A small iron-sulfur protein poses an awkward chemical problem for an antibody. The site on this target, a (2Fe-2S)-binding protein from Pontibacterium, centres on loops rich in glycine and cysteine, which offer much backbone and few large side chains to grip. The flanking helices carry both acidic and basic residues, so a binder must fit a sparse surface while negotiating mixed charges around it.

Target sequence: MTTSSPETAVNKAPIDKAVCICKKVRTNEFMAKITEHKAFTVDEARDVTGANTGCGACYETVEMLVAKAKAQSIA

Starting antibody Fv: VH: EVQLQQSGAELVKPGASVKLSCTASGFTFRNSFMHWVKQRPEQGLEWIGRIDPANGNTKYDPKFQGKATITADTSSNAAYLQLSSLTSEDTAVYFCARITYIHSYWGQGTLVTVSS VL: DIVLTQSPASLAVSLGQRATISCRASESYDDGDDSLLHWYQQKPGQPPKLLIYRASYLSSGIPTRFSGSGSRTDFTLTINPVEADDVATYYCQQLSDKGDAFGGGTKLEIK

Predicted complex (target, then binder):
């Protein structure tokens, strides 16, 4: 889905929450990288993004987002 | 459901080594870091370190460098804590734990008693 | 190196009153939304039990009389009202890529 993003619409801009606080990996960057690299396992997603390689506490979010990206790629 | 089952109590002599185990079930073991935590009698919790089971990478509190060695075996879904050159200061309960942003699962603890 | 300073070391509170426990971190791990600070309850002979995750979120199955607040370096656990079952030691924990740390603990007793 192509999003049209108006410049500087602060109260309309989505908050880009961290997938991994310890490695400062944000959700938009995470999803873009795993989709681009077709990294649809947790191991592959860790390799291309660095998420869940620091304190190791964000794996539940990583698993969920990887499963979501994989499901979208099959469609 | 997540379960962490720890090995039984140990009575050991000063200068010896001991290896404690923590066997995991209910989650994908290789994807989650495993932690070890020490608690001496009537004392607080001390973080020892953690391991990434996928690659064996470890991080230790500096206080435990040279004392503790953490390993993991993904074929048996187990993490291990080895303590070397034991002294009376090593007498404690040792916990393994799986700590995430939203959950914290702990084993039952293993008592290590260092006595001559 | 993260140091967590918990206060007070011990606290005696009458049944039905409020208990307030403080945890101060030497540095902040904050992404603008959440802090990587957990609160635990521990009773003798048991492992710690998670009460509050990421500073302010109530863990599943924990009564709503427990709450957490704060951000950056200053955090508070509140128990209101205190019940007899709350006699325990309470710990804060900071997660980080440099390693984790626990606060020194706060022992809660009923007066």

Residues are numbered sequentially along each chain, not by an antibody numbering scheme. All structures and binding effects here come from computation rather than experiment.

## Mutant 1: VL 96 and 97

Swapping S to R at position 96 and D to N at position 97 of VL is predicted to leave binding about as it is. Position 96 only grazes target C22 and C55 with either side chain, while N97 trades the packing of D97 on target G54 for glancing contacts. VL D33 gains a salt bridge to target R26, to no evident net benefit. The starting design stays.

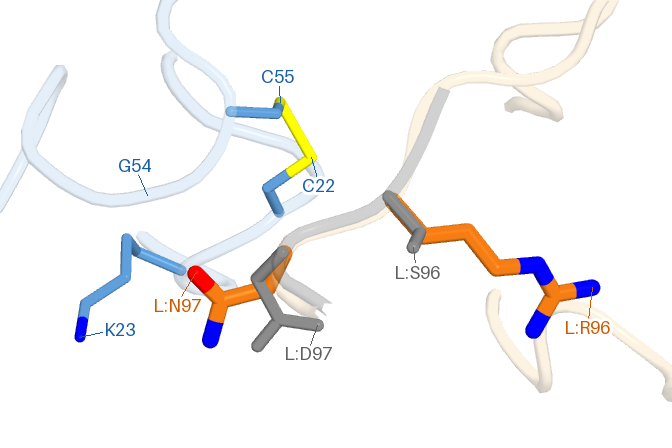
VL S to R at 96 and D to N at 97 near target C22, K23, G54 and C55, with old side chains gray, new ones orange and target residues blue. The close-ups each come from a single predicted structure, whose polar contacts are dashed; the text goes by what most predictions agree on, which may be fewer bonds.

## Mutant 2: VH 102 and VL 97

With I to K at VH position 102 and D to I at VL position 97, predicted association is favored over the starting design. K102 barely reaches target E60, which isoleucine packed against, and I97 rests on target G54 as aspartate did. A positive charge near E60 could help, as could a nonpolar group against the glycine loop, but the effects cannot be separated. Both swaps carry forward.

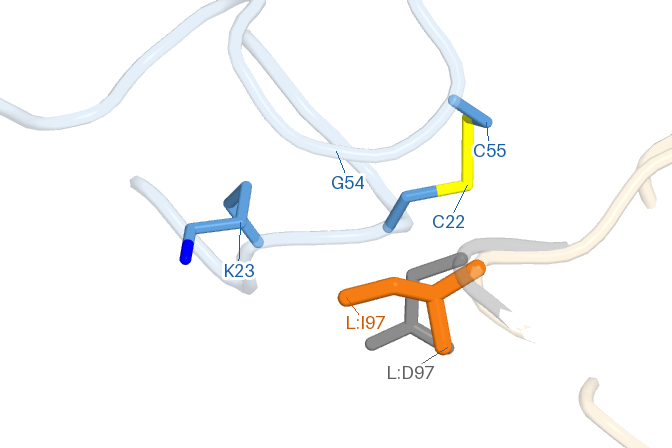
VL D to I at 97, with target C22, K23, G54 and C55.

## Mutant 3: VL 36

The variant with L to R at VL position 36 loses predicted affinity. Leucine in this CDR-L1 position packs on target I21, and arginine reaches C22 as well. The added contact probably fails to repay the cost of putting a charge against nonpolar residues without an acidic partner. Leucine stays.

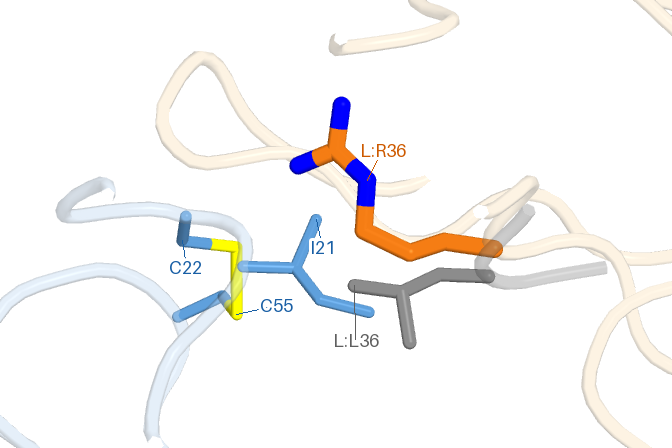
VL L to R at 36, with target I21, C22 and C55.

## Mutant 4: VH 101

Y to E at VH position 101 has little effect on modelled binding. Glutamate reproduces what tyrosine does in CDR-H3: it packs on target I21, A57 and C58, hydrogen bonds to the I21 backbone, and keeps a backbone-to-backbone bond with A57. The aromatic ring thus seems dispensable, but the swap is not adopted here.

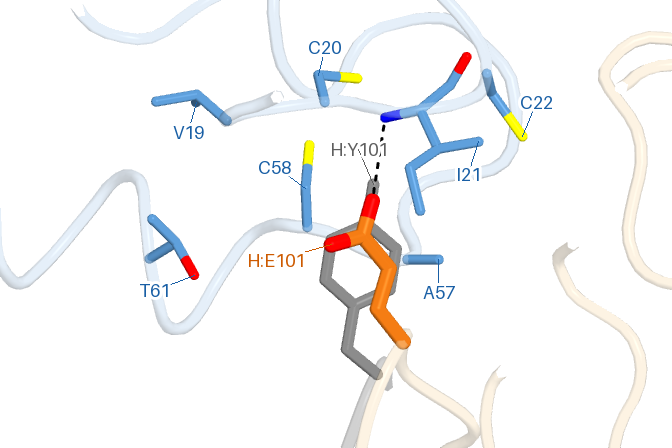
VH Y to E at 101, with target I21, A57 and C58.

## Mutant 5: VH 33 and 98, VL 96

Combining F to E at VH position 33, R to Q at VH position 98 and S to I at VL position 96 makes predicted association far less favorable than for the best design so far. F33 lay across target T53 to G56, R98 formed a salt bridge with target E60, and S96 made only faint contact. The mutant has no reliable modelled placement, so we cannot read its new contacts or apportion blame. It is dropped.

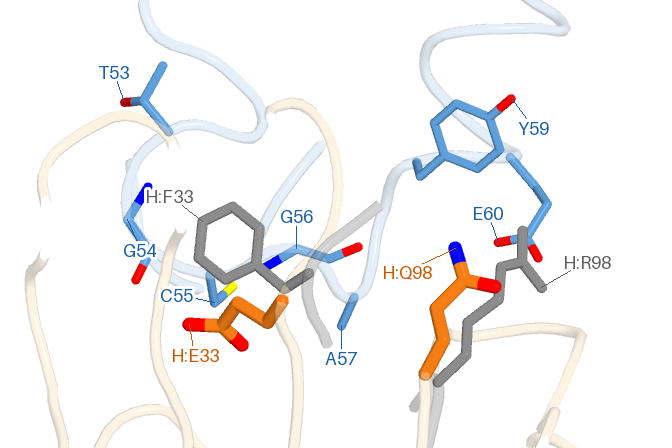
VH F to E at 33 and R to Q at 98, with target T53 to A57, Y59 and E60.

## Mutant 6: VH 101 and 102, VL 34

The variant carrying Y to E at VH position 101, K to R at VH position 102 and D to Y at VL position 34 gains predicted affinity. E101 leaves target I21 and hydrogen bonds to T61, still holding A57 and C58. R102 packs on target E60, and Y34 packs on I21, where their predecessors barely made contact. VL L36 and I97 also pick up target A57 and C22, respectively. No single swap can claim the gain, and all three carry forward.

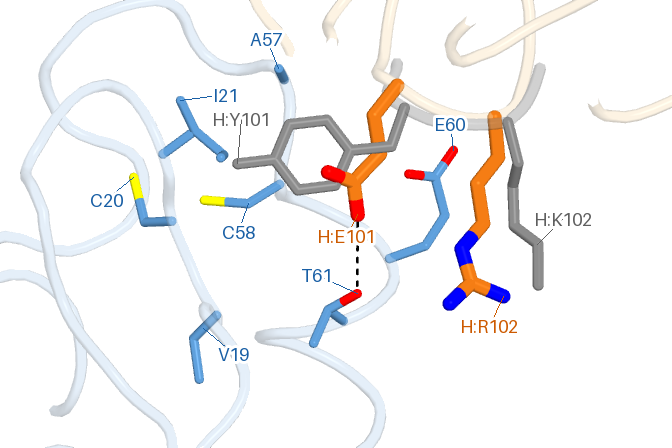
VH Y to E at 101 and K to R at 102, with target I21, A57, C58, E60 and T61.

## Mutant 7: VH 33

F to K at VH position 33 sharply weakens predicted binding. The CDR-H1 phenylalanine covers target T53, G54, C55 and G56. Lysine keeps C55 and G56 and hydrogen bonds to the backbone of target N52, but brings its charge close to target R46. VH R50 also loses its bond to the G54 backbone. A flat ring likely suits this exposed backbone better than a flexible, charged chain. F33 stays.

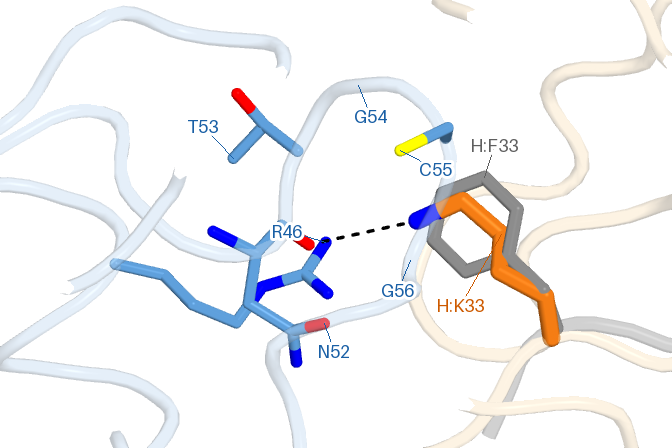
VH F to K at 33, with target R46 and N52 to G56.

## Mutant 8: VH 100

With T to N at VH position 100, modelled association is disfavored relative to the best design so far. Both residues pack on target A57 and hydrogen bond to E60, but asparagine no longer packs on E60, and neither does neighbouring VH R102. Threonine's compact, branched shape seems to matter beyond its hydrogen bond, and it is kept.

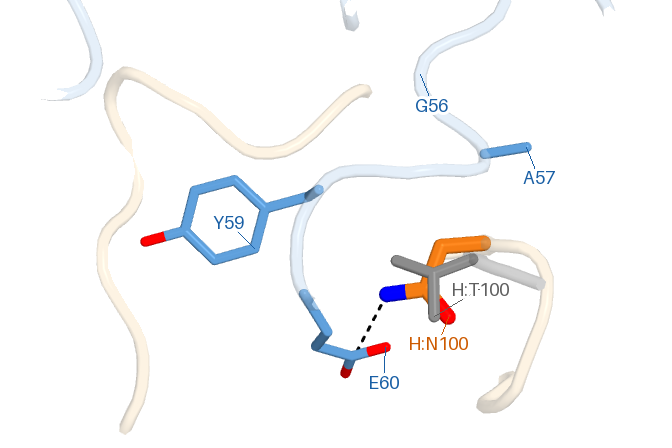
VH T to N at 100, with target A57, Y59 and E60.

## Mutant 9: VH 102 and VL 96

The variant with R to H at VH position 102 and S to I at VL position 96 loses computed affinity. Histidine, shorter and mostly uncharged, only brushes target E60 and T61, whereas arginine packed on E60. Position 96 remains at the fringe of target C22 and C55. The contacts point toward position 102, without isolating it, and neither swap is kept.

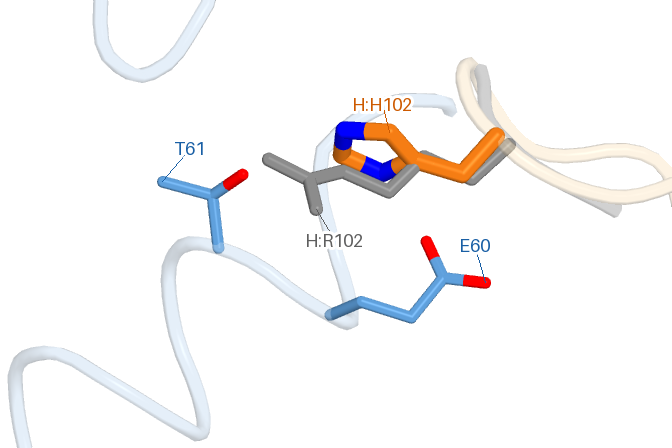
VH R to H at 102, with target E60 and T61.

## Mutant 10: VH 33

F to E at VH position 33, now on its own, greatly weakens predicted binding. Like lysine, glutamate keeps target C55 and G56 but gives up T53 and G54, and VH R102 and H103 stop packing on target E60. Since either charge fares badly, losing the ring's broad nonpolar cover is the likely common cause. This swap may also account for much of mutant 5's result. It is discarded.

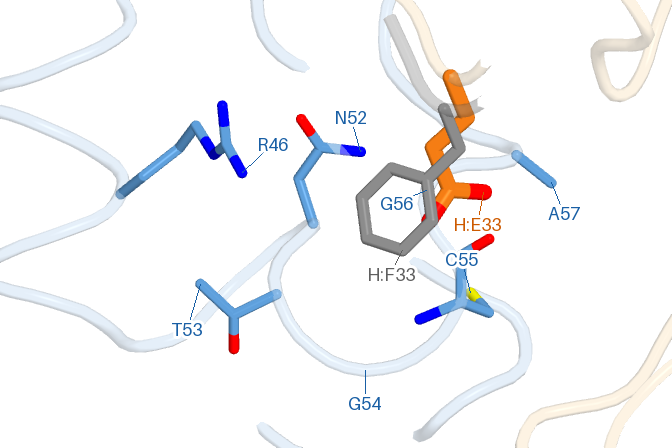
VH F to E at 33, with target R46 and T53 to G56.

## Mutant 11: VH 54

With A to K at VH position 54, predicted association is favored over the best design so far. Alanine in CDR-H2 scarcely touches target R46. Lysine reaches along that helix to form salt bridges with D43 and D47 and a hydrogen bond to the D43 backbone, while VH N31 shifts from target Y59 toward D43 and R46. These gains apparently outweigh having lysine's charge near R46. The swap carries forward.

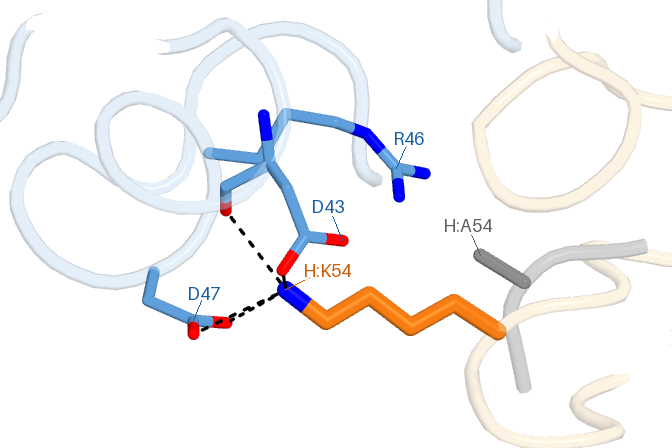
VH A to K at 54, with target D43, R46 and D47.

## Mutant 12: VL 31

The variant with D to E at VL position 31 roughly keeps its predicted affinity. Aspartate packs on target I21 and forms a salt bridge with R26, whereas the longer glutamate packs on K24 instead. This edge of the interface seems to tolerate different arrangements. D31 stays.

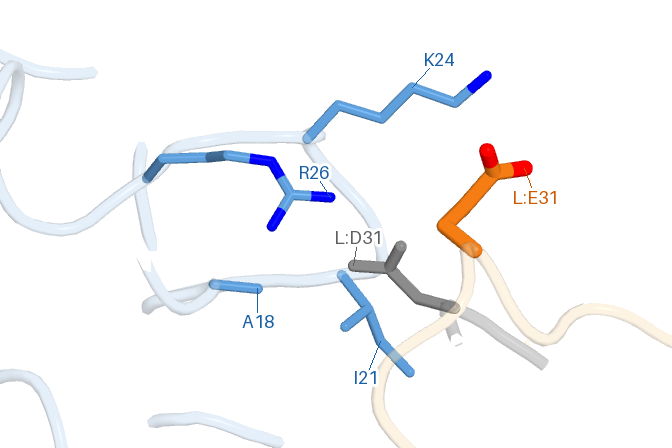
VL D to E at 31, with target I21, K24 and R26.

## Mutant 13: VH 31 and VL 97

Swapping N to D at VH position 31 and I to D at VL position 97 weakens modelled binding. N31 hydrogen bonds to target D43 and R46; aspartate loses those bonds and sets a negative charge beside D43. VL D97 keeps target C22 but loses G54. Either change could be responsible, and both are dropped.

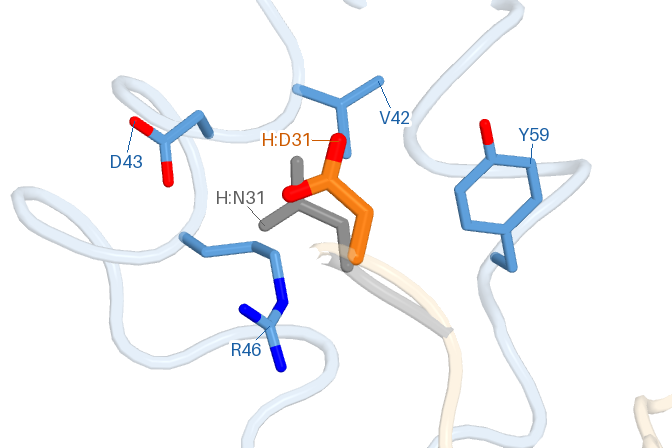
VH N to D at 31, with target V42, D43, R46 and Y59.

## Mutant 14: VL 34

With Y to G at VL position 34, predicted association is on par with the best design so far. Packing on target I21 all but vanishes, yet CDR-L1 finds other partners: VL D33 takes over the salt bridge to target R26, and VL D31 pairs with target K24. Either this compensates or the ring contributes little. Y34 is retained.

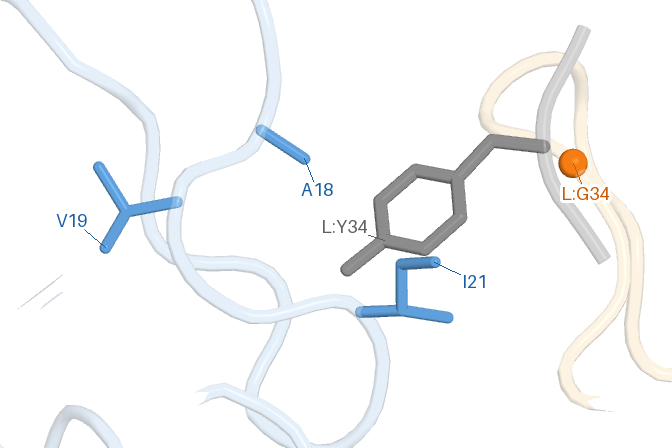
VL Y to G at 34, with target A18, V19 and I21.

## Mutant 15: VH 98

The variant with R to I at VH position 98 loses predicted affinity. By now arginine only skims target Y59 and E60, and isoleucine makes no steady contact, so direct contacts explain little. Arginine may supply longer-range attraction to E60 or support the base of CDR-H3. It stays.

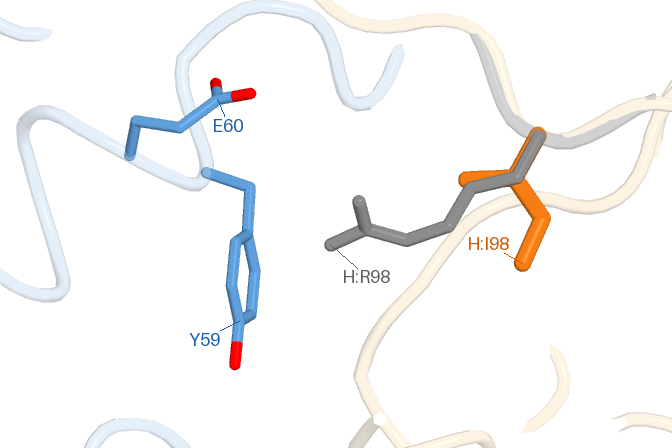
VH R to I at 98, with target Y59 and E60.

## Mutant 16: VH 30

R to Q at VH position 30 weakens computed binding. The salt bridge to target D43 becomes a neutral hydrogen bond, and VH N31 and K54 each lose a hydrogen bond to that residue. The charge pair appears to steady its neighbours, so R30 is kept.

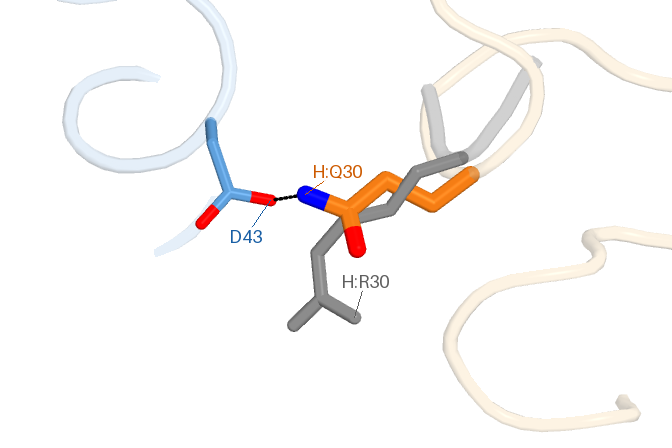
VH R to Q at 30, with target D43.

## Mutant 17: VH 52

With D to N at VH position 52, predicted association is disfavored relative to the best design so far. The salt bridge to target R46 gives way to a hydrogen bond, and VH N31 and K54 lose some contact with target D43. Because the two side chains are so similar in shape, the charge is probably what counts. D52 stays.

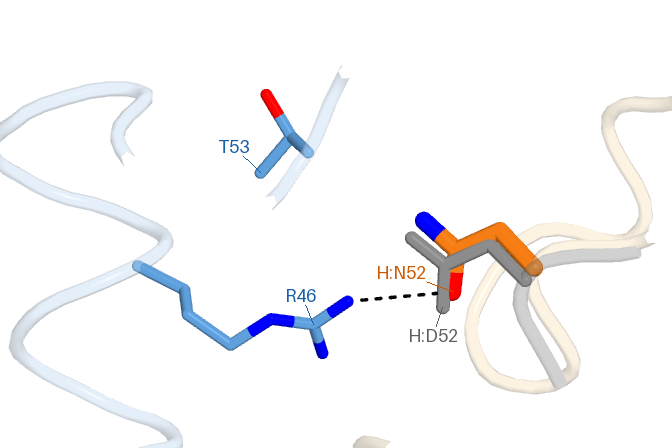
VH D to N at 52, with target R46 and T53.

## What this target wants

The best design overall is mutant 11, with a confidently modelled interface and far better predicted binding than the start. It carries A to K at position 54, Y to E at position 101 and I to R at position 102 in VH, and D to Y at position 34 and D to I at position 97 in VL.

Final design: VH: EVQLQQSGAELVKPGASVKLSCTASGFTFRNSFMHWVKQRPEQGLEWIGRIDPKNGNTKYDPKFQGKATITADTSSNAAYLQLSSLTSEDTAVYFCARITERHSYWGQGTLVTVSS VL: DIVLTQSPASLAVSLGQRATISCRASESYDDGDYSLLHWYQQKPGQPPKLLIYRASYLSSGIPTRFSGSGSRTDFTLTINPVEADDVATYYCQQLSIKGDAFGGGTKLEIK

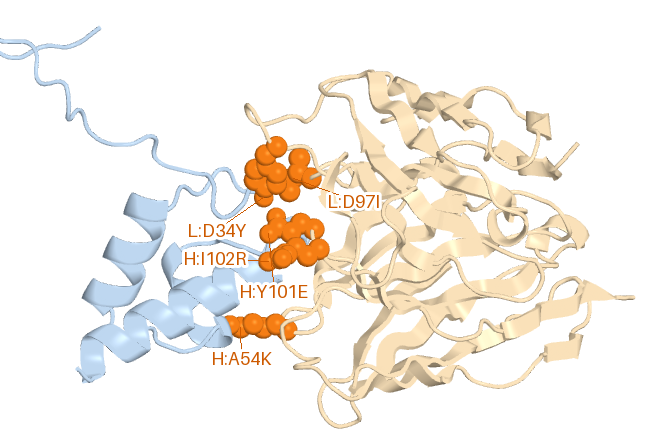
The whole final complex, with the target pale blue, the binder pale orange and side chains that differ from the start as orange spheres.

Above all, the predictions favor a flat, nonpolar side chain at VH 33, phenylalanine here, covering target T53 to G56. On the adjoining helix they favor matched charges: VH R30 and K54 for target D43 and D47, VH D52 for target R46, and neutral VH N31 hydrogen bonding among them. Around target E60 they favor threonine at VH 100, arginine at VH 98 and probably arginine at VH 102. Nonpolar VL L36 suits target I21, and VL I97 probably suits C22 and G54. VH 101 and VL 31 and 34 are more forgiving.

The changes to avoid, on these predictions, are a charge of either sign at VH 33, arginine at VL 36, neutralizing the helix salt bridges and, less certainly, an acid facing target D43.